An arginine on a target helix stood out at this site, hydrogen-bonding to the binder's backbone while phenylalanines rested against it. The target was a bacterial type II toxin-antitoxin system toxin of the RelE/ParE family. All structures and binding effects described here were computed, not measured.

Target sequence: MRYDVILRAKARDEAVEAARYIAEHASLEAALRWYEGFEDTVGALSTMPARFSLARENGAVAGCELRQVIFKSHRVIFTICARQVHILHIRHVARAVLEGGDLEL

Starting minibinder: MKKLLKKKSKKAKILLEAFAKLEELRRILGPEGVRNIDFVIDPSSSKDEREARFLFFRALQLPPEEAEKFWERVFEYVEKR

The predicted pose of the binder on its target:
């Protein structure tokens, strides 16, 4: 079964900020490679997205199961709804766990 | 405004298409509206298409005047080889 993978606006901005940070602190080439790998990672969620573990934030929003996949130093937080995977947040692994009020659904 | 790249590489063509789409979206949705739309990820995208998407998304974060300057720098970069 294949899922449409939807990059929510907030998660998109967070991914772009991660790549921008890399561009500033390493190189544009490194940032582009990171972003390419990010898209590979989220694109792979089109199949068997439930194989990935529940996120630490799971349970923060009632009725919403939150899963995560790790890419480099970032957690990609997503939820599965019908035949769609919604990419909700991209967070550096060192950052604190999101609270229910901080999650965009 | 017509911008001519003397050599229209595959990457340059992809970037011009991304710019045109951003301008169209801004006309339809306004600057704030365009920043709030979700995107469907196409897992079959080429490397060049993914790079263009990053640059397109970066431009979406910027006010229109800054986005125009950003794209000018990007096109200059592509022309240099």
């Amino acid at each position: 079964m294949r899922y449409d993978v939807i990059l929510r606006a907030k998660a998109r901005d967070e991914a772009v900020e991660a790549a921008r940070y890399i561009a500033e602190h390493a190189s544009l080439e490194a940032a582009l490679r990171w972003y390419e790998g990010f898209e590979d990672t989220v694109g792979a969620l089109s199949t068997m997205p439930a194989r990935f573990s529940l996120a630490r934030e799971n349970g923060a929003v009632a009725g919403c199961e939150l899963r995560q996949v790790i890419f480099k130093s970032h957690r990609v937080i997503f939820t599965i709804c019908a035949r769609q995977v919604h990419i909700l947040h991209i967070r550096h692994v060192a950052r604190a766990v999101l609270e229910g009020g901080d999650l965009e659904l | 405004m017509k911008k001519l790249l003397k050599k229209k590489s595959k990457k340059a063509k992809i970037l011009l298409e991304a710019f045109a789409k951003l301008e169209e979206l801004r006309r339809i949705l306004g600057p704030e509206g365009v920043r709030n739309i979700d995107f469907v990820i196409d897992p079959s995208s080429s490397k060049d298409e993914r790079e263009a998407r990053f640059l397109f998304f970066r431009a979406l974060q910027l006010p229109p005047e800054e986005a125009e300057k950003f794209w000018e720098r990007v096109f200059e970069y592509v022309e240099k080889r």

That arginine was Arg12. A binder loop paired its backbone with target Val5 and Leu7, while binder helix 3 covered a hydrophobic patch and reached the target's acidic Glu39 and Asp40. Each round applied swaps to the reference, the best design so far. Swaps always name binder residues.

## Round 1: V34I and R50H

With V34I and R50H, the design ranked far lower than the start. Binder Arg50, on helix 3, had formed a salt bridge with target Asp40; histidine, shorter and mostly uncharged, met target Ala23 and Glu24 in a different pose. Binder position 34, on helix 2, lost a faint contact with target Arg12. Neither swap was kept.

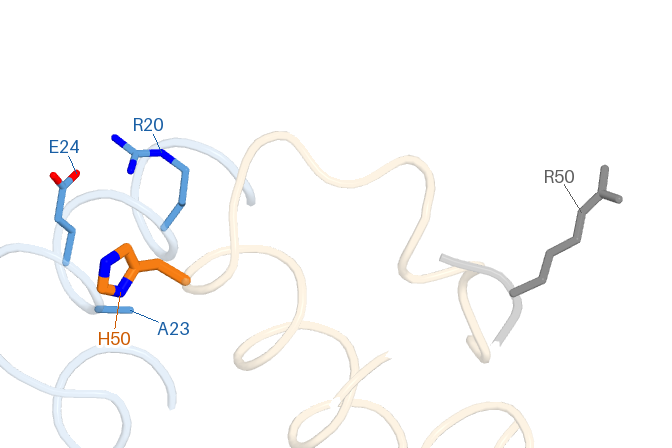
R50H near target Arg20, Ala23 and Glu24 (blue), with the old binder laid onto the new pose, the old side chain gray and the new one orange. The close-ups each come from a single predicted structure, whose polar contacts are dashed; the text counts only contacts that most of the models share.

## Round 2: N36D and F57Y

N36D with F57Y was predicted to be neutral, leaving the reference unchanged. On binder helix 3, tyrosine preserved the ring contacts with target Leu7 and Arg12 and traded Val16 for Tyr35. Binder position 36, on helix 2, still only grazed target Ala9.

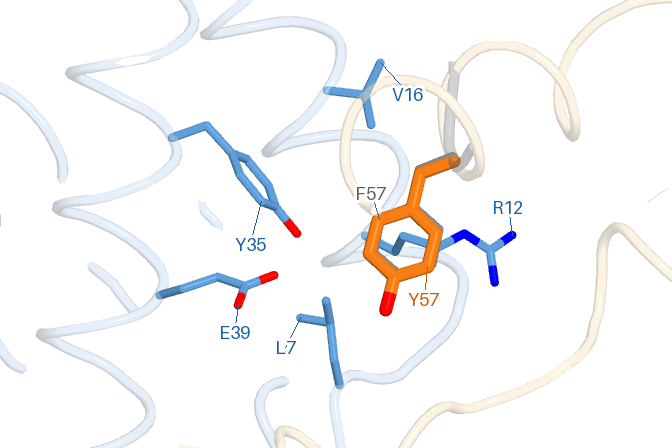
F57Y among target Leu7, Arg12, Val16 and Tyr35.

## Round 3: K47L and F57L

K47L and F57L ranked about level with the reference and were dropped. On helix 3, binder Leu47 touched target Glu36 as lysine had. Binder Leu57 retained target Arg12 and Val16 but lost Leu7, suggesting that a ring was dispensable there.

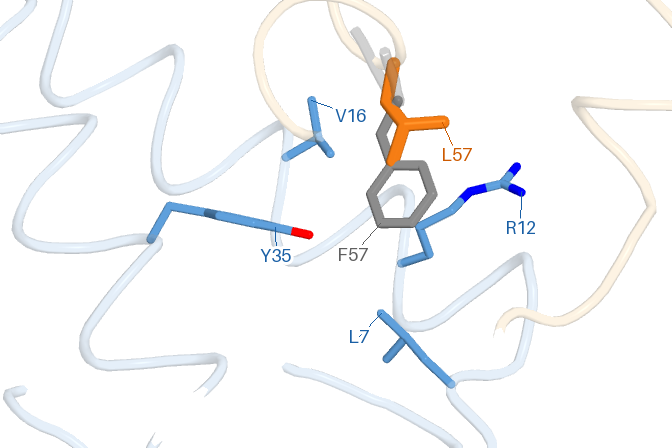
F57L beside target Leu7, Arg12, Val16 and Tyr35.

## Round 4: R50M and F54I

After R50M and F54I, predicted affinity was far lower. Binder Phe54, on helix 3, had nestled among target Val16, Ala19, Leu32 and Tyr35. The pose shifted and neither new residue held a lasting contact, plausibly because the ring and the salt bridge to target Asp40 went together.

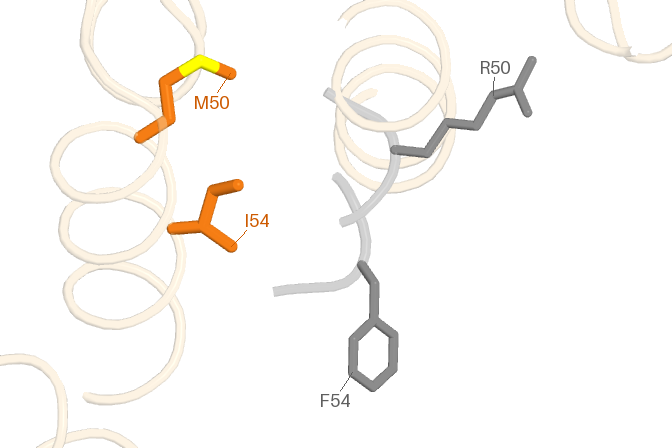
F54I and R50M, with the old binder laid onto the new pose and no target residue near enough to draw.

## Round 5: N36W and V40M

N36W and V40M made the design much less likely to bind, by the model. Binder Val40 had leaned on target Ile6 from the pairing loop, while binder Asn36 was peripheral. The variant could not be placed reliably, so tryptophan's bulk and the loss of a strand-favoring valine were only possible causes.

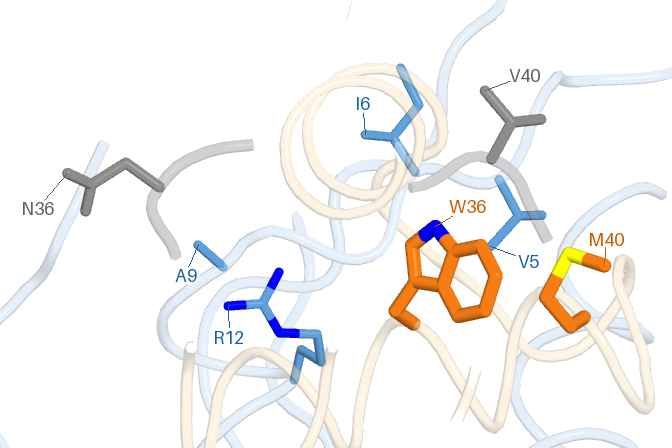
V40M and N36W laid onto the earlier pose, near target Val5, Ile6, Ala9 and Arg12.

## Round 6: D38R and R53Q

Combining D38R and R53Q was predicted to be strongly deleterious, and the pose became uncertain. Binder loop residue Asp38 had lain against target Ile6 and Arg8, where another arginine might be repelled. On helix 3, glutamine removed the charge that had paired binder Arg53 with target Glu39.

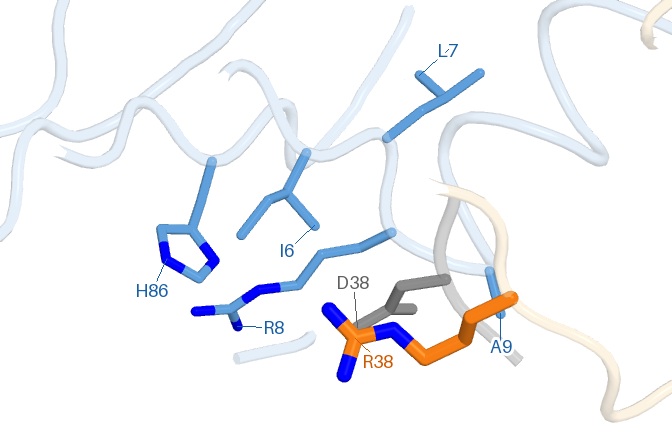
D38R near target Ile6, Arg8 and Ala9.

## Round 7: N36E and Y77W

N36E and Y77W ranked higher, and both entered the reference. On helix 4, binder Tyr77 had only brushed target Leu28, whereas the larger tryptophan covered Leu28 and Leu32. Binder Arg81 also gained a salt bridge with target Glu29. Since binder Glu36 stayed peripheral, added hydrophobic burial seemed the likelier cause, though the swaps were not separated.

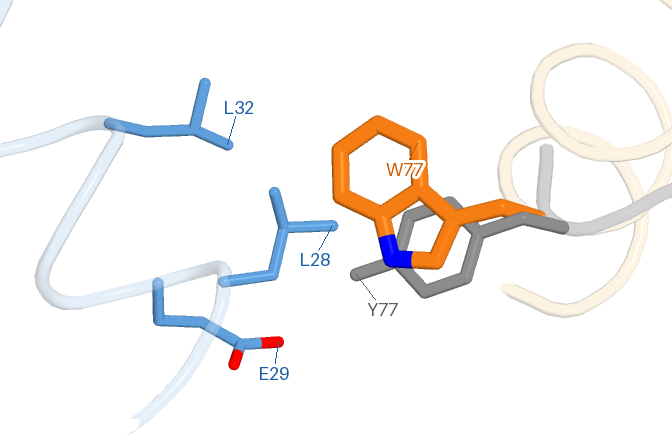
Y77W beside target Leu28, Glu29 and Leu32.

## Round 8: R50I and F57K

R50I and F57K gave far lower predicted affinity than the new reference. No dependable pose emerged. Isoleucine could not replace the salt bridge to target Asp40, and lysine would put a positive charge where phenylalanine had met target Leu7, Arg12, Val16 and Tyr35.

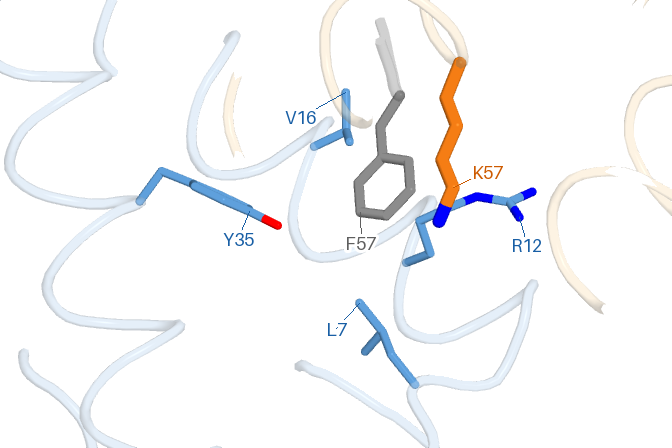
F57K laid onto the earlier pose, among target Leu7, Arg12, Val16 and Tyr35.

## Round 9: P43L and R50K

The P43L and R50K variant ranked far lower, with its placement unresolved. Binder loop residue Pro43 had rested on target Gly43. Lysine kept the charge at binder position 50, so arginine's reach toward target Asp40, proline's rigidity, or both may have mattered.

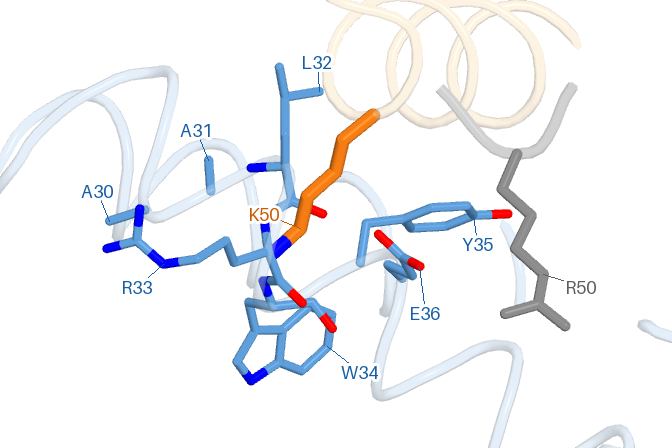
R50K laid onto the earlier pose, with target Leu32, Tyr35 and Glu36.

## Round 10: F57N and R58L

Predicted affinity was lower with F57N and R58L. Binder Asn57 lost phenylalanine's contacts with target Leu7 and Tyr35. Its helix 3 neighbor Leu58 still touched target Val16 and Arg20, without arginine's like charge beside the latter. Lost hydrophobic packing may have outweighed that relief.

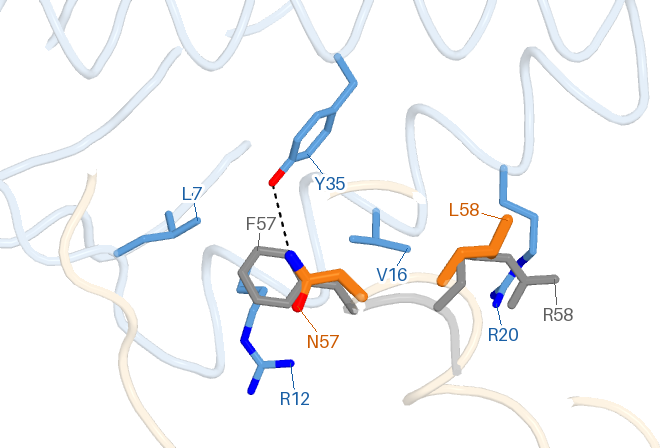
F57N and R58L near target Leu7, Arg12, Val16, Arg20 and Tyr35.

## Round 11: K47Y and L60E

By the model, K47Y with L60E was much less likely to bind. On helix 3, binder Lys47 had contacted target Glu36, and binder Leu60 had flanked target Arg12. Glutamate might have been expected to suit an arginine, and without a trustworthy pose the contacts left the result unexplained.

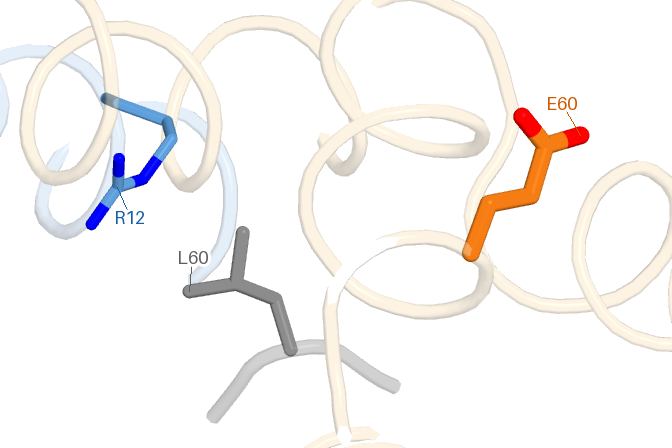
L60E laid onto the earlier pose, beside target Arg12.

## Round 12: I37L and L60I

I37L and L60I were together predicted to be beneficial and were carried forward. Binder loop position 37 kept its backbone hydrogen bond to target Arg12, and binder Ile60 stayed against that arginine. Binder Ile41 gained target Glu39, while binder Phe57 lost target Val16 and Tyr35. A subtly better fit was possible, but the contacts gave no clear reason.

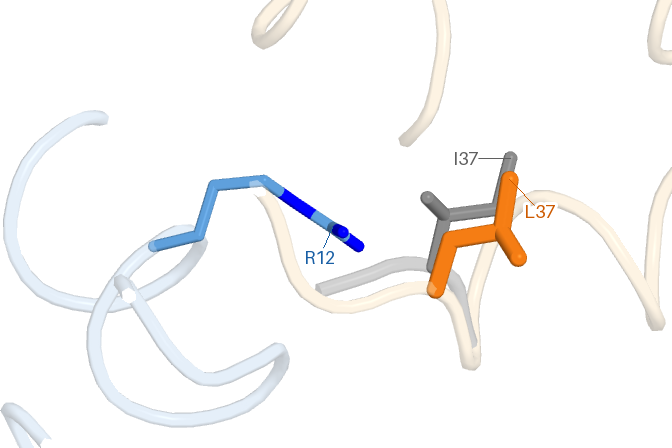
I37L beside target Arg12.

## Round 13: R27K and E51K

R27K and E51K ranked lower than the updated reference. Binder position 27, on helix 1, had no persistent target contact, and position 51, on helix 3, still met target Leu32. The reference's salt bridges from binder Asp38 and Arg50 to target Arg8 and Glu39, respectively, disappeared, perhaps an indirect effect of the charge reversal.

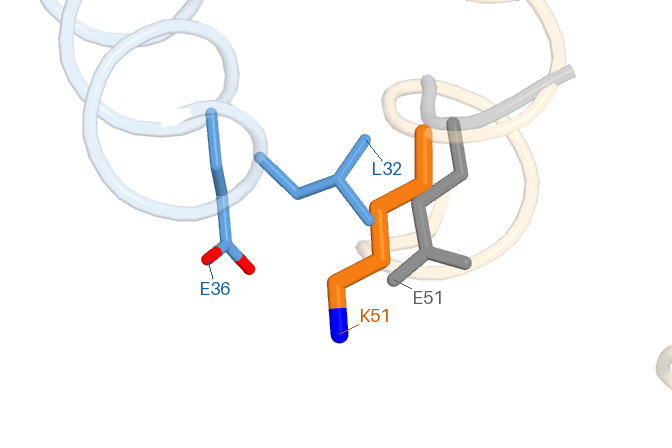
E51K near target Leu32 and Glu36.

## Round 14: Q61Y and W77Y

With Q61Y and W77Y, predicted affinity was far lower. On helix 3, binder Tyr61 kept glutamine's hydrogen bond to target Asp13 and also bonded to Arg12. Binder Tyr77 bonded to target Glu29 but gave up Leu28 and Leu32. The new polar contacts apparently did not offset the lost packing, though either swap could have contributed.

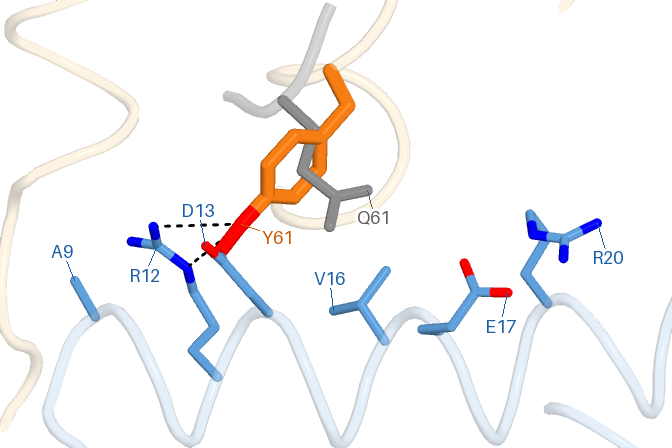
Q61Y near target Arg12, Asp13 and Val16.

## Round 15: E24R and E36D

E24R plus E36D was predicted to be neutral and was not adopted. Binder position 24, on helix 1, stayed outside the interface, and either acid at binder position 36 merely skimmed target Ala9.

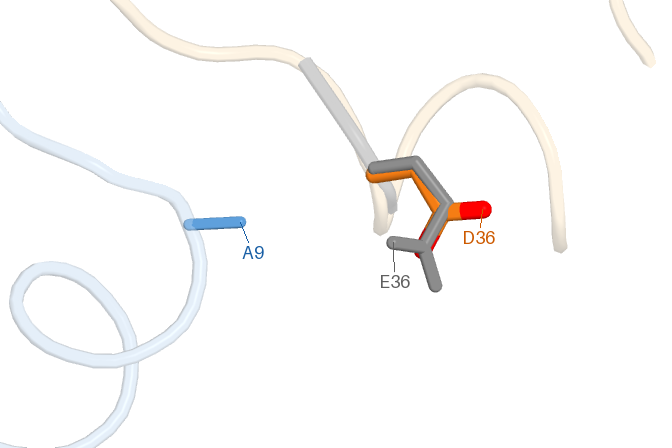
Binder E36D beside target Ala9.

## Round 16: L37A and E51N

L37A and E51N left the design less likely to bind, by the model. Binder Ala37 kept the backbone bond to target Arg12, and binder Asn51 still touched target Leu32. Binder Arg50 again lost its bridge to target Glu39, hinting that the replaced side chains helped position the interface.

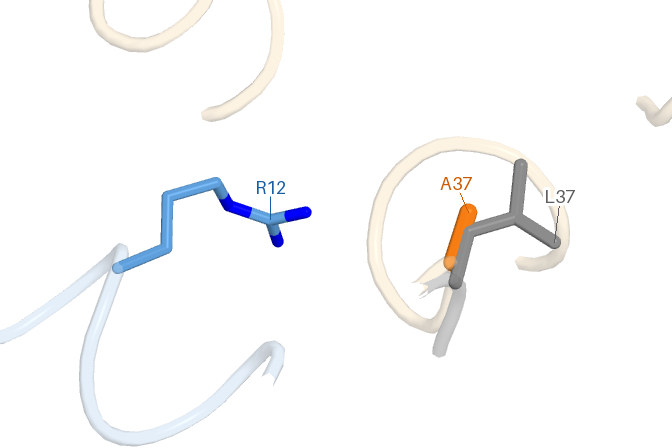
L37A beside target Arg12.

## Round 17: I41L and F54D

I41L with F54D was predicted to be strongly deleterious, and no credible pose remained. Binder loop residue Ile41 had contacted target Val5, Leu7, Glu39 and Val42. Leucine was a mild change, whereas aspartate would bring a charge into the hydrophobic patch under binder Phe54, making it the likelier cause.

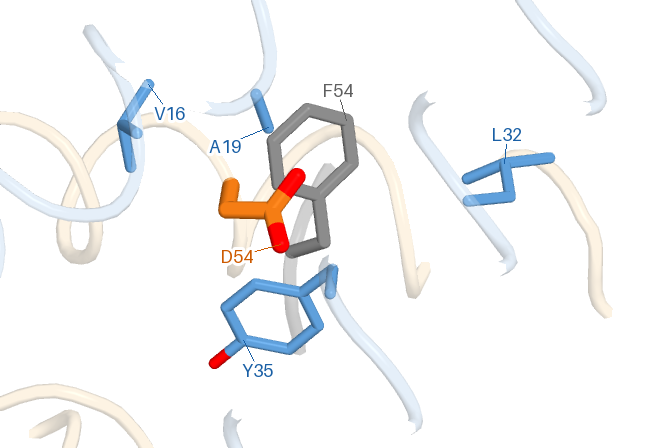
F54D laid onto the earlier pose, among target Val16, Ala19, Leu32 and Tyr35.

## Round 18: R50I and F54M

The R50I and F54M pair ranked far lower, with the binder's placement in doubt. Isoleucine removed the charge that bridged target Glu39 and Asp40, while flexible methionine replaced the ring on the hydrophobic patch. Either loss could have been responsible.

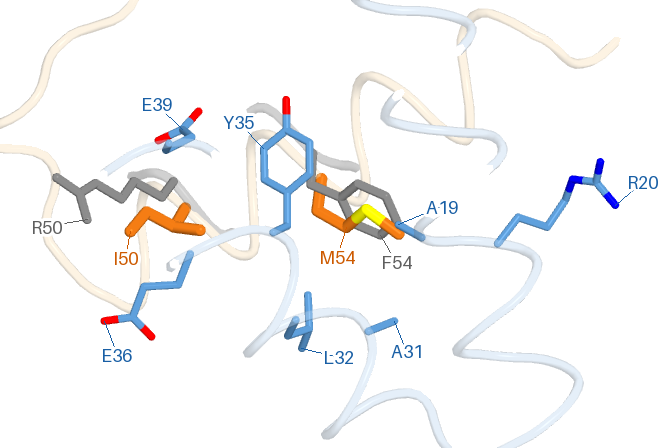
F54M and R50I near target Ala19, Leu32, Tyr35 and Glu39.

## What the predictions favor

The best design came from round 12. It carried N36E, I37L, L60I and Y77W and ranked far higher than the start, with a confidently predicted interface.

Final sequence: MKKLLKKKSKKAKILLEAFAKLEELRRILGPEGVRELDFVIDPSSSKDEREARFLFFRAIQLPPEEAEKFWERVFEWVEKR

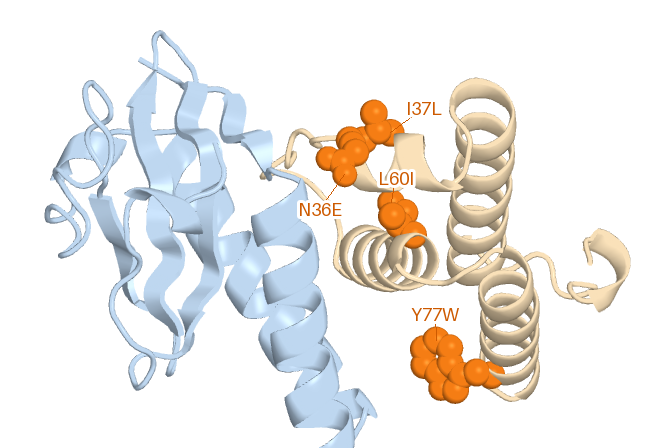
The final complex, with the target pale blue, the binder pale orange and side chains differing from the start as orange spheres.

The predictions favor a binder loop whose Phe39 and Ile41 backbones pair with target Leu7 and Val5, supported by an acid at binder position 38 and valine at 40. Around target Arg12, they favor backbone hydrogen bonds from binder positions 35 and 37, with leucine at 37 and isoleucine at 60.

On the binder's helices, they favor phenylalanine at 54 for the hydrophobic patch, arginines at 50 and 53 for the target's acids, and tryptophan at 77 over target Leu28 and Leu32. Binder position 57 accepted phenylalanine, tyrosine or leucine, and position 36 tolerated asparagine or either acid.

They disfavor replacing binder Arg50, Glu51 or Phe54, and placing lysine or asparagine at 57. Because swaps came in pairs, each single-position preference remains an inference.